# Shaping a minibinder for Listeria protein lwe1048

The target is the UPF0358 protein lwe1048 from Listeria welshimeri serovar 6b. Its binding site is mostly helical and mixes hydrophobic side chains with acidic and basic ones. Every complex described here is a model, and every binding outcome is a prediction drawn from those models, not a measurement.

Target sequence: MANKKKDHREEAVELLKQDAKRILQLIKVQMDNLTLPQCPAYEEVLDTQMYGLSREINFATRLGLIEPEEGKNLISALEKELSTLHELSMSKK

Starting minibinder, 88 residues: PSERLREFRRRFIELEDRLADLVRGDPEAFFLMRALTRVVFDNPTERLTDFVTERLERIVEEAELPEEVKEAIRELIEEAKEIVREEQ

In silico complex, binder last:
């Protein structure tokens, strides 16, 4: 309770990193299982979770809890991995 | 990929933007809004089931938010219940 705004920033960044890591794990699991039949809803689930994370980041940025570049880096890394998964999934047909 | 679910999520985002204006300058509001966002977007069962809506209601009830904000969220939850019943 005696913590300052800076302590909230560190906590917010850590939680956002945890959220991003969870999504990354989902992406990597799907990449490791490309030989299995792909559920069409799987892409929708990942897309909505990515969008939810982007909303969390936007909110934290508007409150001054994170720097815009911190949020952008998290999203860009995940978007890159998701794009790779989509390409691999489509090439497998 | 329900169109109703997409519409509900879009409306939730619009509410979230309004809430950001109401809680401007309150860094603790991030943690509440994150919890709400995770319930809405991370649910692997896709939908606004009774379980999801009960979780949202619990989060709102326990939150230290202005009553105006709580009322807006409750209204959205009631709309979500109607969407679930109609899709049924």
């Amino acid at each position: 309770m005696a913590n300052k705004k800076k302590d909230h920033r560190e906590e917010a960044v850590e939680l956002l990193k945890q959220d991003a890591k969870r999504i990354l794990q989902l992406i990597k699991v799907q990449m490791d299982n490309l030989t299995l039949p792909q559920c069409p809803a799987y892409e929708e689930v990942l897309d909505t979770q990515m969008y939810g994370l982007s909303r969390e980041i936007n909110f934290a940025t508007r409150l001054g809890l994170i720097e815009p570049e911190e949020g952008k880096n998290l999203i860009s890394a995940l978007e890159k991995e998701l794009s790779t998964l989509h390409e691999l999934s489509m090439s497998k047909k | 990929p329900s169109e109703r679910l997409r519409e509900f999520r879009r409306r939730f985002i619009e509410l979230e933007d309004r809430l950001a204006d109401l809680v401007r300058g309150d860094p603790e509001a991030f943690f509440l809004m994150r919890a709400l966002t995770r319930v809405v977007f991370d649910n692997p069962t896709e939908r606004l089931t009774d379980f999801v809506t009960e979780r949202l209601e619990r989060i709102v009830e326990e939150a230290e938010l202005p009553e105006e904000v709580k009322e807006a969220i409750r209204e959205l939850i009631e709309e979500a219940k109607e969407i679930v019943r109609e899709e049924q």

The binder's first helix lies against target Tyr51, Arg55, Phe59 and Arg62, while its second stretches from target His8 to Thr48. Each step mutates the parent, meaning the best design so far, and is compared with it.

## 1. Ile13 to Asp and Lys81 to Glu

What happens when Ile13 in helix 1 becomes Asp and Lys81 in helix 4 becomes Glu?

Prediction: Computed binding goes down, and the parent stays. Ile13 rests against target Tyr51 and Arg55. Asp hydrogen-bonds to Tyr51 and forms a salt bridge with Arg55, while binder Gly25 gains a backbone hydrogen bond to target Leu63. These bonds may not repay the cost of stripping water from a carboxylate. Position 81 makes no lasting target contact, but its effect cannot be separated.

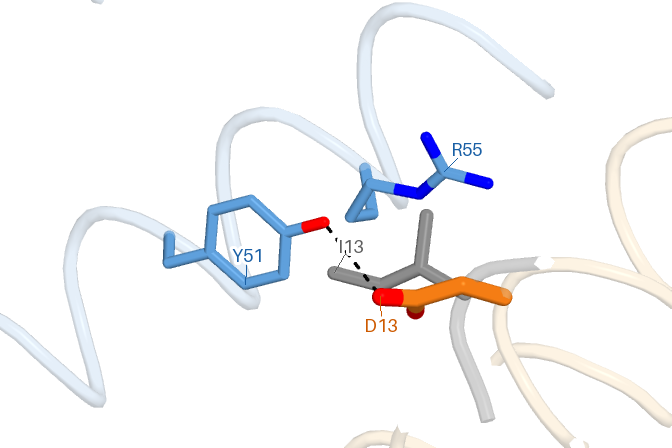
Ile13 to Asp, with the old side chain gray, the new one orange, and target Tyr51 and Arg55 blue. Here and below, any dashes link polar atoms that lie close in one sampled model; only those that persist from model to model count as bonds in the text.

## 2. Phe31 to Val

How does helix 2 respond to Phe31 to Val?

Prediction: The variant is predicted to bind more tightly and becomes the parent. Phe31 lies across target His8, Glu11, Ala12 and Leu15, whereas Val only grazes Leu15. Binder Phe30 now reaches Leu15 too, although binder Pro27 leaves target Leu65. Removing one bulky ring may let its neighbor settle more comfortably.

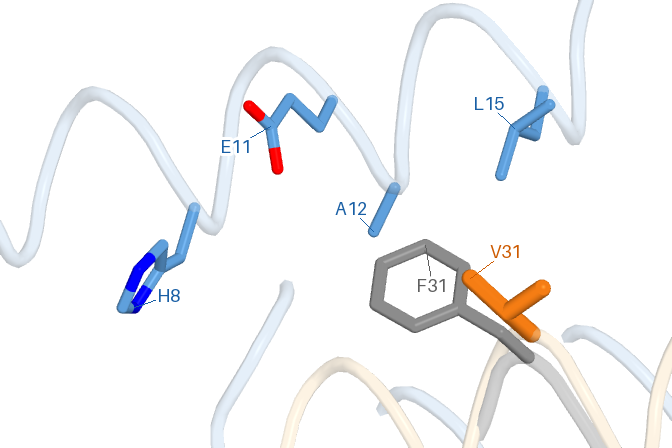
Phe31 to Val beside target His8, Glu11, Ala12 and Leu15.

## 3. Asp17 to Trp

What does Asp17 to Trp do in helix 1?

Prediction: Computed binding falls sharply, so Asp stays. It forms salt bridges with target Arg55 and Arg62. Trp leans on Arg62 and preserves a backbone hydrogen bond to it, but cannot pair charges, and binder Glu16 stops packing against Arg55. Aromatic surface seems a poor substitute for an acid here.

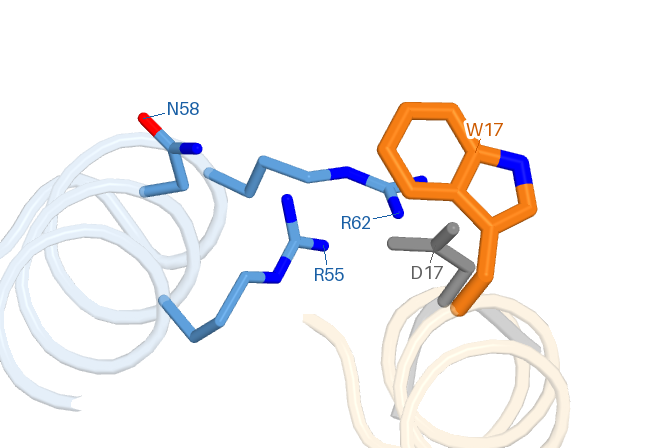
Asp17 to Trp near target Arg55, Asn58 and Arg62.

## 4. Thr37 to Val

Thr37 to Val exchanges a hydroxyl for a methyl in helix 2. What follows?

Prediction: This design is predicted to bind far worse and is dropped. Thr37 sits against target Gly52 and Glu56. The variant cannot be placed reliably, so its contacts offer no explanation. Since the side chains are similar in size, the hydroxyl's polarity may matter.

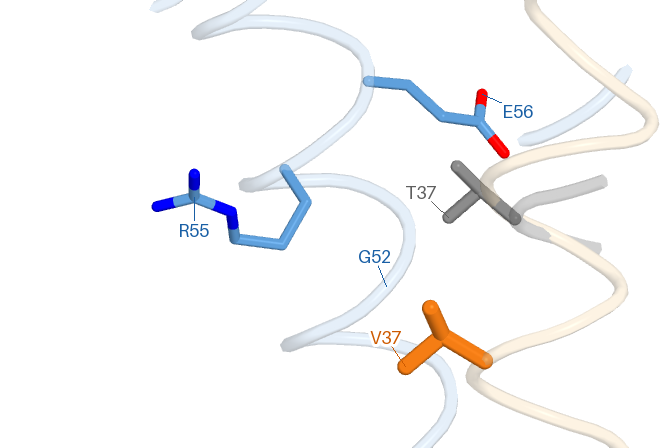
Thr37 to Val overlaid on the parent's pose, with target Gly52, Arg55 and Glu56.

## 5. Phe41 to Ile

Further along helix 2, how does Phe41 to Ile fare?

Prediction: It is predicted to bind much more weakly, and Phe remains. The ring covers target Thr48, Tyr51 and Gly52, while the Ile design has no dependable binding geometry. Glycine leaves a hollow on a helix surface, which a long, flat ring plausibly fills better than a short, branched chain.

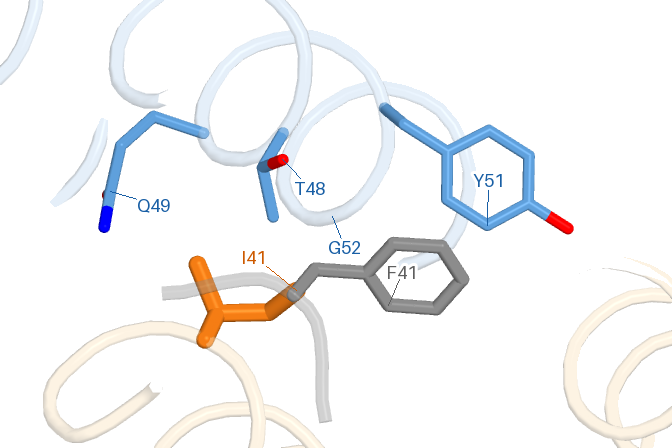
Phe41 to Ile against target Thr48, Gln49, Tyr51 and Gly52.

## 6. Asp17 to Leu and Arg38 to Lys

What comes of pairing Asp17 to Leu in helix 1 with Arg38 to Lys in helix 2?

Prediction: Computed binding drops steeply, and neither mutation is kept. Like Arg, Lys38 pairs with target Asp19 close to the positive target Arg22, and binder Arg34 gains a salt bridge to target Glu56. Leu17 touches target Arg62 but gives up the bridges to it and Arg55. That loss echoes step 3 and is the likelier cause, though Lys38 is not tested alone.

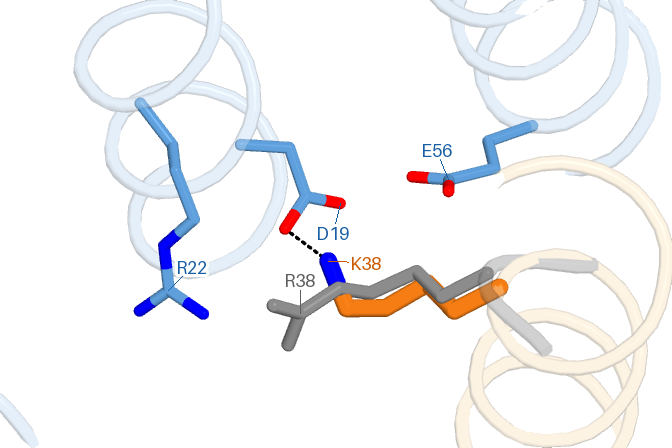
Arg38 to Lys with target Asp19, Arg22 and Glu56.

## 7. Phe30 to Ile

Which way does Phe30 to Ile, in helix 2, move binding?

Prediction: The variant is predicted to bind far more weakly and is discarded. Phe30 nestles among target Ala12, Leu15, Leu16, Ala60 and Leu65. With Ile, no convincing complex emerges. This hydrophobic pocket probably needs the reach and breadth of the ring.

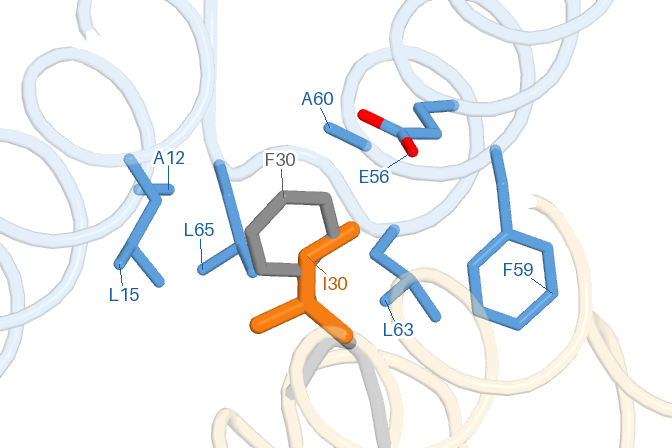
Phe30 to Ile among target Ala12, Leu15, Phe59, Ala60 and Leu65.

## 8. Arg9 to Glu

What if Arg9 to Glu reverses a charge in helix 1?

Prediction: The design is predicted to bind worse, leaving the parent in place. Arg9 only brushes target Thr48, whereas Glu packs against target Tyr51 and hydrogen-bonds to it. However, binder Ile13 loses Tyr51, and target Arg55 loses its packing with binder Glu16 and its salt bridge with binder Asp17. The new contact appears to displace more useful ones.

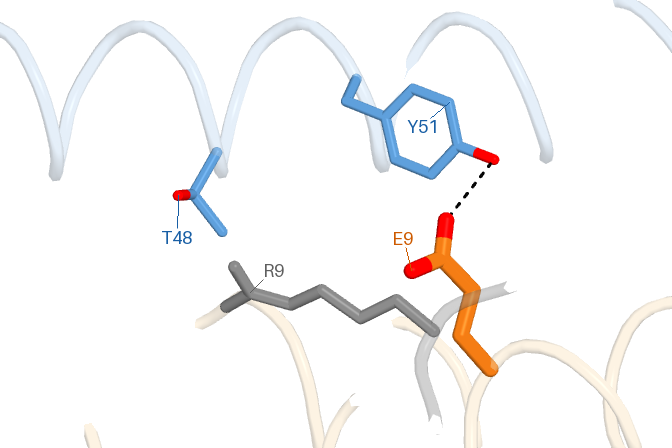
Arg9 to Glu near target Thr48 and Tyr51.

## 9. Phe30 to Asp

Back in helix 2, what is the effect of Phe30 to Asp?

Prediction: Computed binding goes far down, and Phe is retained. The variant's placement is uncertain. Asp would leave the ring's hydrophobic pocket underfilled and bring a charge into it, both probably costly.

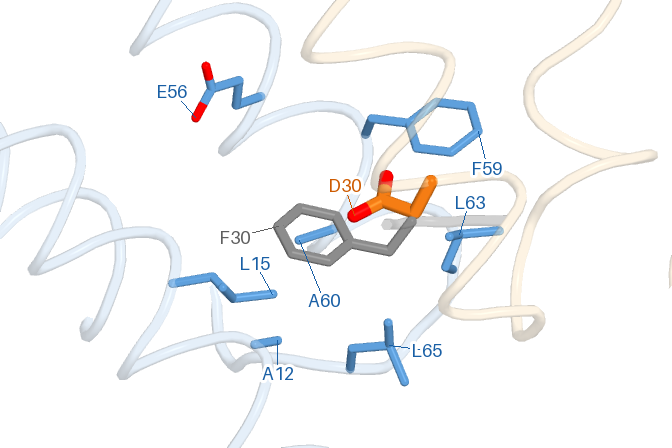
Phe30 to Asp laid onto the parent's pose, with target Ala12, Leu15, Phe59, Ala60 and Leu65.

## 10. Asp42 to Glu

Asp42 to Glu lengthens an acid in the loop after helix 2. How does it compare?

Prediction: It is predicted to bind much worse and is set aside. Asp42 forms a salt bridge with target Arg22 and a hydrogen bond with target Gln49. Glu keeps the bridge and still touches Gln49, but loses the hydrogen bond. Added packing by binder Pro27, Glu28 and Phe30 does not compensate. The shorter acid may fit better, though these modest changes hardly explain so large a drop.

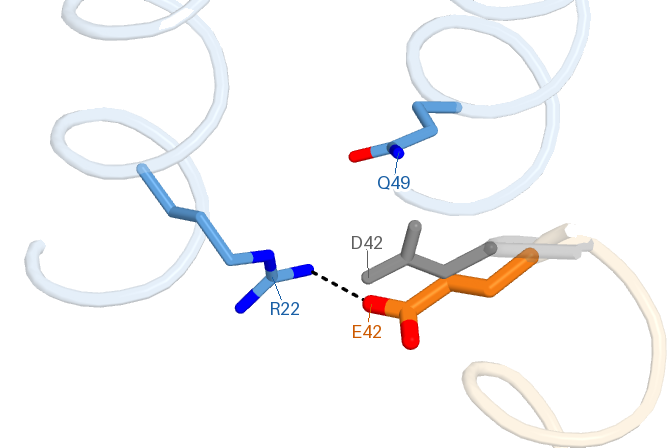
Asp42 to Glu beside target Arg22 and Gln49.

## 11. Glu16 to Trp

Where does Glu16 to Trp, in helix 1, take the design?

Prediction: Computed binding declines greatly, so Glu stays. Glu16 lies against target Arg55 and Phe59 and pairs with the arginine's charge. Trp keeps only Phe59, and binder Asp42 loses its hydrogen bond to target Gln49. The missing salt bridge is a likely contributor.

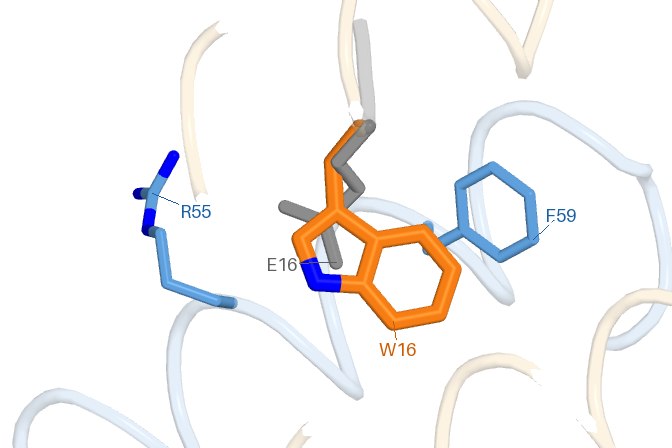
Glu16 to Trp with target Arg55 and Phe59.

## 12. Arg34 to Gly

What does Arg34 to Gly bring to the middle of helix 2?

Prediction: The variant is predicted to bind far worse and is not kept. Arg34 runs along target Leu15 and Glu56 and forms a salt bridge with target Asp19. The Gly design yields no trustworthy arrangement. Glycine has no side chain to make those contacts and may also loosen the helix.

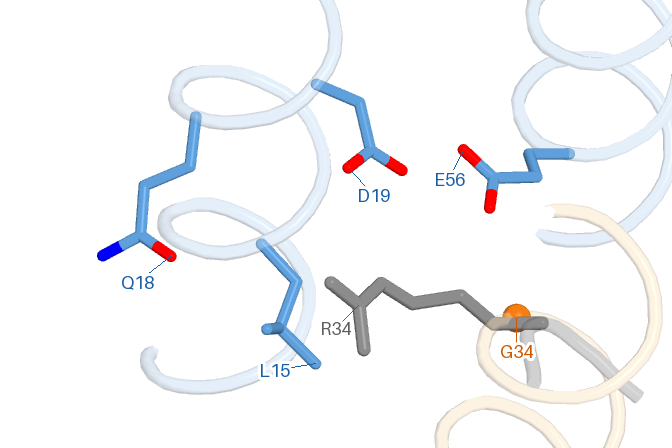
Arg34 to Gly near target Leu15, Gln18, Asp19 and Glu56.

## 13. Asp42 to Ser

How does the loop take Asp42 to Ser?

Prediction: Computed binding goes down markedly, and the parent stands. Ser makes only glancing contact with target Thr48, abandoning Asp's links to target Arg22 and Gln49. Together with step 10, this suggests that both charge and length matter.

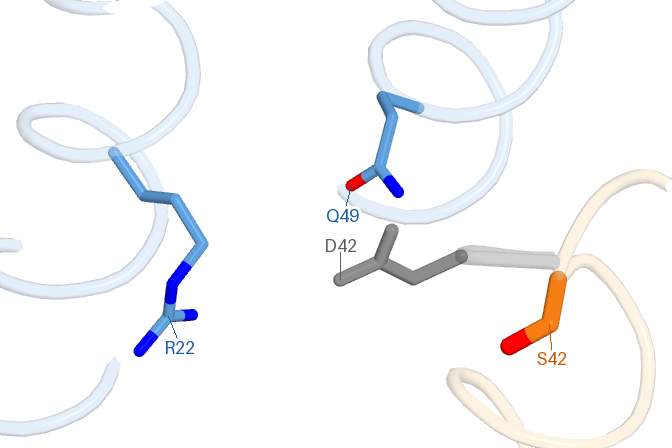
Asp42 to Ser with target Arg22 and Gln49.

## 14. Arg38 to Tyr

What results from Arg38 to Tyr in helix 2?

Prediction: This design is predicted to bind much more weakly, so Arg remains. Tyr would remove possible repulsion from target Arg22, but also the salt bridge to target Asp19. The attraction presumably matters more, although the variant's complex is too uncertain to show this.

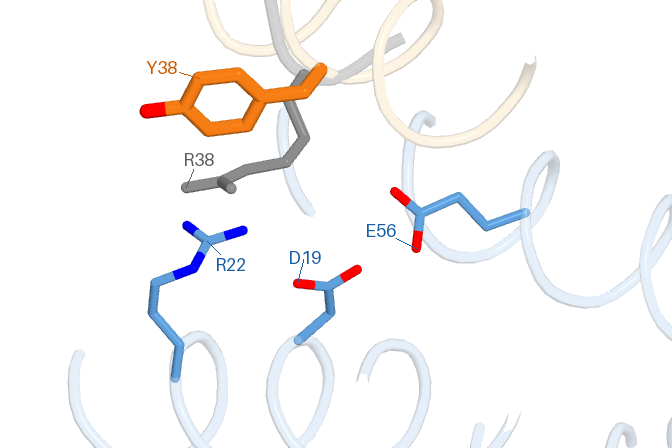
Arg38 to Tyr near target Asp19, Arg22 and Glu56.

## 15. Ile13 to Ala and Lys70 to Arg

What happens with Ile13 to Ala in helix 1 plus Lys70 to Arg in helix 4?

Prediction: Computed binding goes up, and both mutations enter the parent. Ala13 leaves target Tyr51 but stays against target Arg55, adding a backbone hydrogen bond to it. Binder Pro44 reaches target Val45, while the binder loses Glu16's packing against Arg55 and Asp42's hydrogen bond to target Gln49. A small, neutral residue may seat the helix without the burden of Asp's charge in step 1. Position 70 has no stable target contact, yet neither mutation can take sole credit.

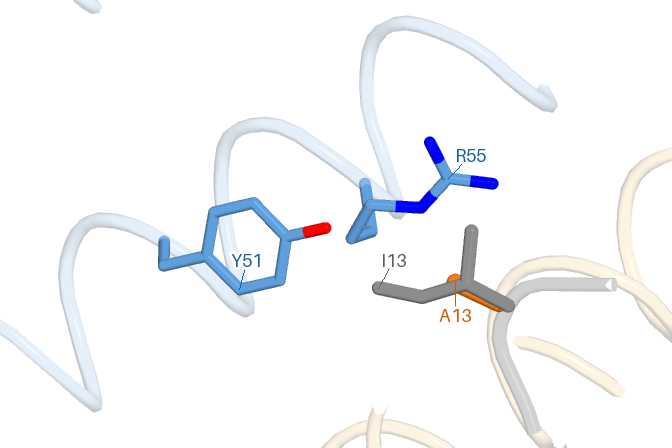
Ile13 to Ala beside target Tyr51 and Arg55.

## 16. Met33 to Leu

How does Met33 to Leu play out in helix 2?

Prediction: The variant is predicted to bind better and replaces the parent. Either side chain rests on target Phe59. With Leu, binder Phe30 also reaches Phe59, binder Arg34 pairs with target Glu56, and binder Asp42 regains its hydrogen bond to target Gln49. Meanwhile, binder Ala13 stops packing against target Arg55, and binder Ala20 and Arg24 lose contacts with target Arg62. The less flexible Leu may favor a better seating of helix 2.

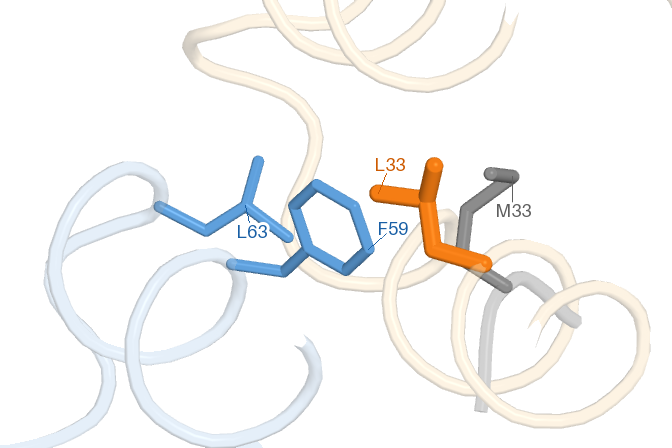
Met33 to Leu with target Phe59 and Leu63.

## 17. Arg24 to Trp and Asp26 to Tyr

What do Arg24 to Trp and Asp26 to Tyr do in the loop between helices 1 and 2?

Prediction: Computed binding falls a long way, and both are rejected. The original residues merely skim target Leu63, and the variant has no reliable placement, so contacts do not explain the result. Either aromatic residue might disturb the turn between the helices.

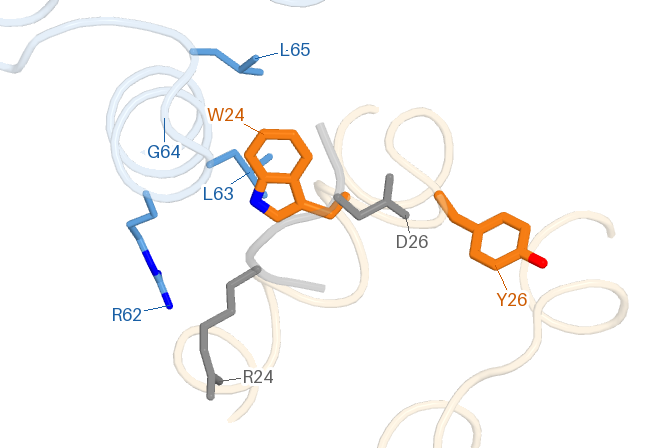
Arg24 to Trp and Asp26 to Tyr overlaid on the parent's pose, with target Arg62, Leu63, Gly64 and Leu65.

## 18. Glu16 to Asp

Glu16 to Asp shortens an acid in helix 1. What is the outcome?

Prediction: The design is predicted to bind far more weakly, and Glu is kept. Glu16 pairs with target Arg55 and touches target Phe59, while the Asp variant finds no well-defined fit. Considered alongside step 11, this position seems to need reach as well as charge.

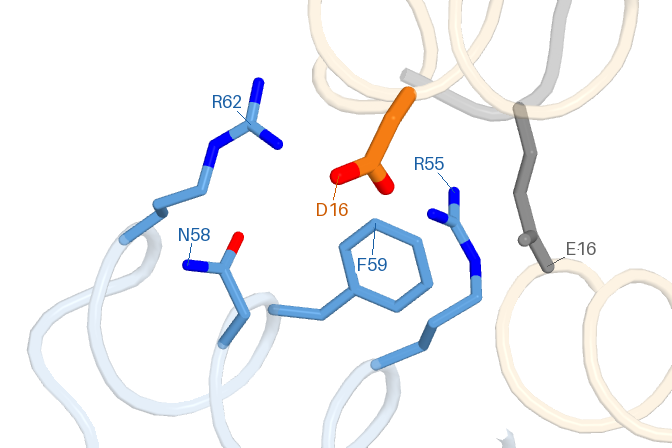
Glu16 to Asp laid onto the parent's pose, with target Arg55, Asn58, Phe59 and Arg62.

## The resulting design

The best design comes from step 16 and carries Ile13 to Ala, Phe31 to Val, Met33 to Leu and Lys70 to Arg. It is predicted to bind far more tightly than the starting minibinder, and its modelled interface is a confident one.

Final sequence: PSERLREFRRRFAELEDRLADLVRGDPEAFVLLRALTRVVFDNPTERLTDFVTERLERIVEEAELPEEVREAIRELIEEAKEIVREEQ

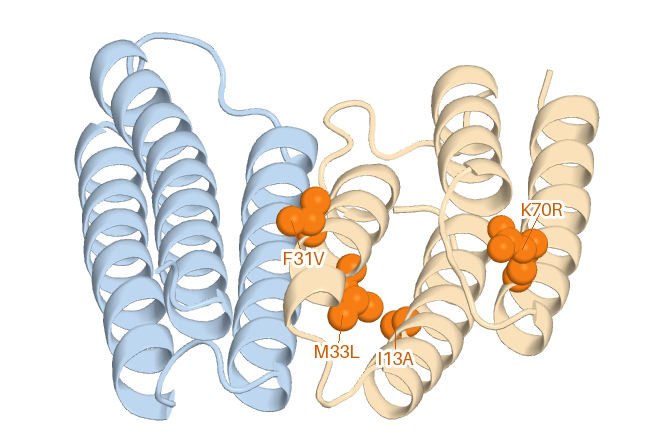
The whole final complex, with the target pale blue, the binder pale orange and the side chains changed from the start as orange spheres.

## What this target wants

The predictions favor aromatic anchors on the binder's second helix: Phe30 in the pocket lined by target Ala12, Leu15, Leu16, Phe59, Ala60 and Leu65, and Phe41 over target Thr48, Tyr51 and Gly52. Between them, they favor binder Leu33 against target Phe59 and the small, polar binder Thr37 by target Gly52 and Glu56.

Around this core, they favor complementary charges. Binder Glu16, Asp17 and the untested Asp21 face the target's Arg55 and Arg62 patch, while binder Arg34 and Arg38 meet target Asp19 and Glu56. Near target Gln49, binder Asp42 is preferred to Glu or Ser.

Smaller nonpolar residues suit binder position 31 and possibly 13, where the gain comes with a second mutation. The predictions argue against replacing the anchor rings, removing Thr37's hydroxyl, neutralizing paired charges, resizing the acids at 16 and 42, or putting aromatics at both 24 and 26. Even a conservative mutation can cost a great deal of computed binding, so weigh each new contact against what shifts elsewhere.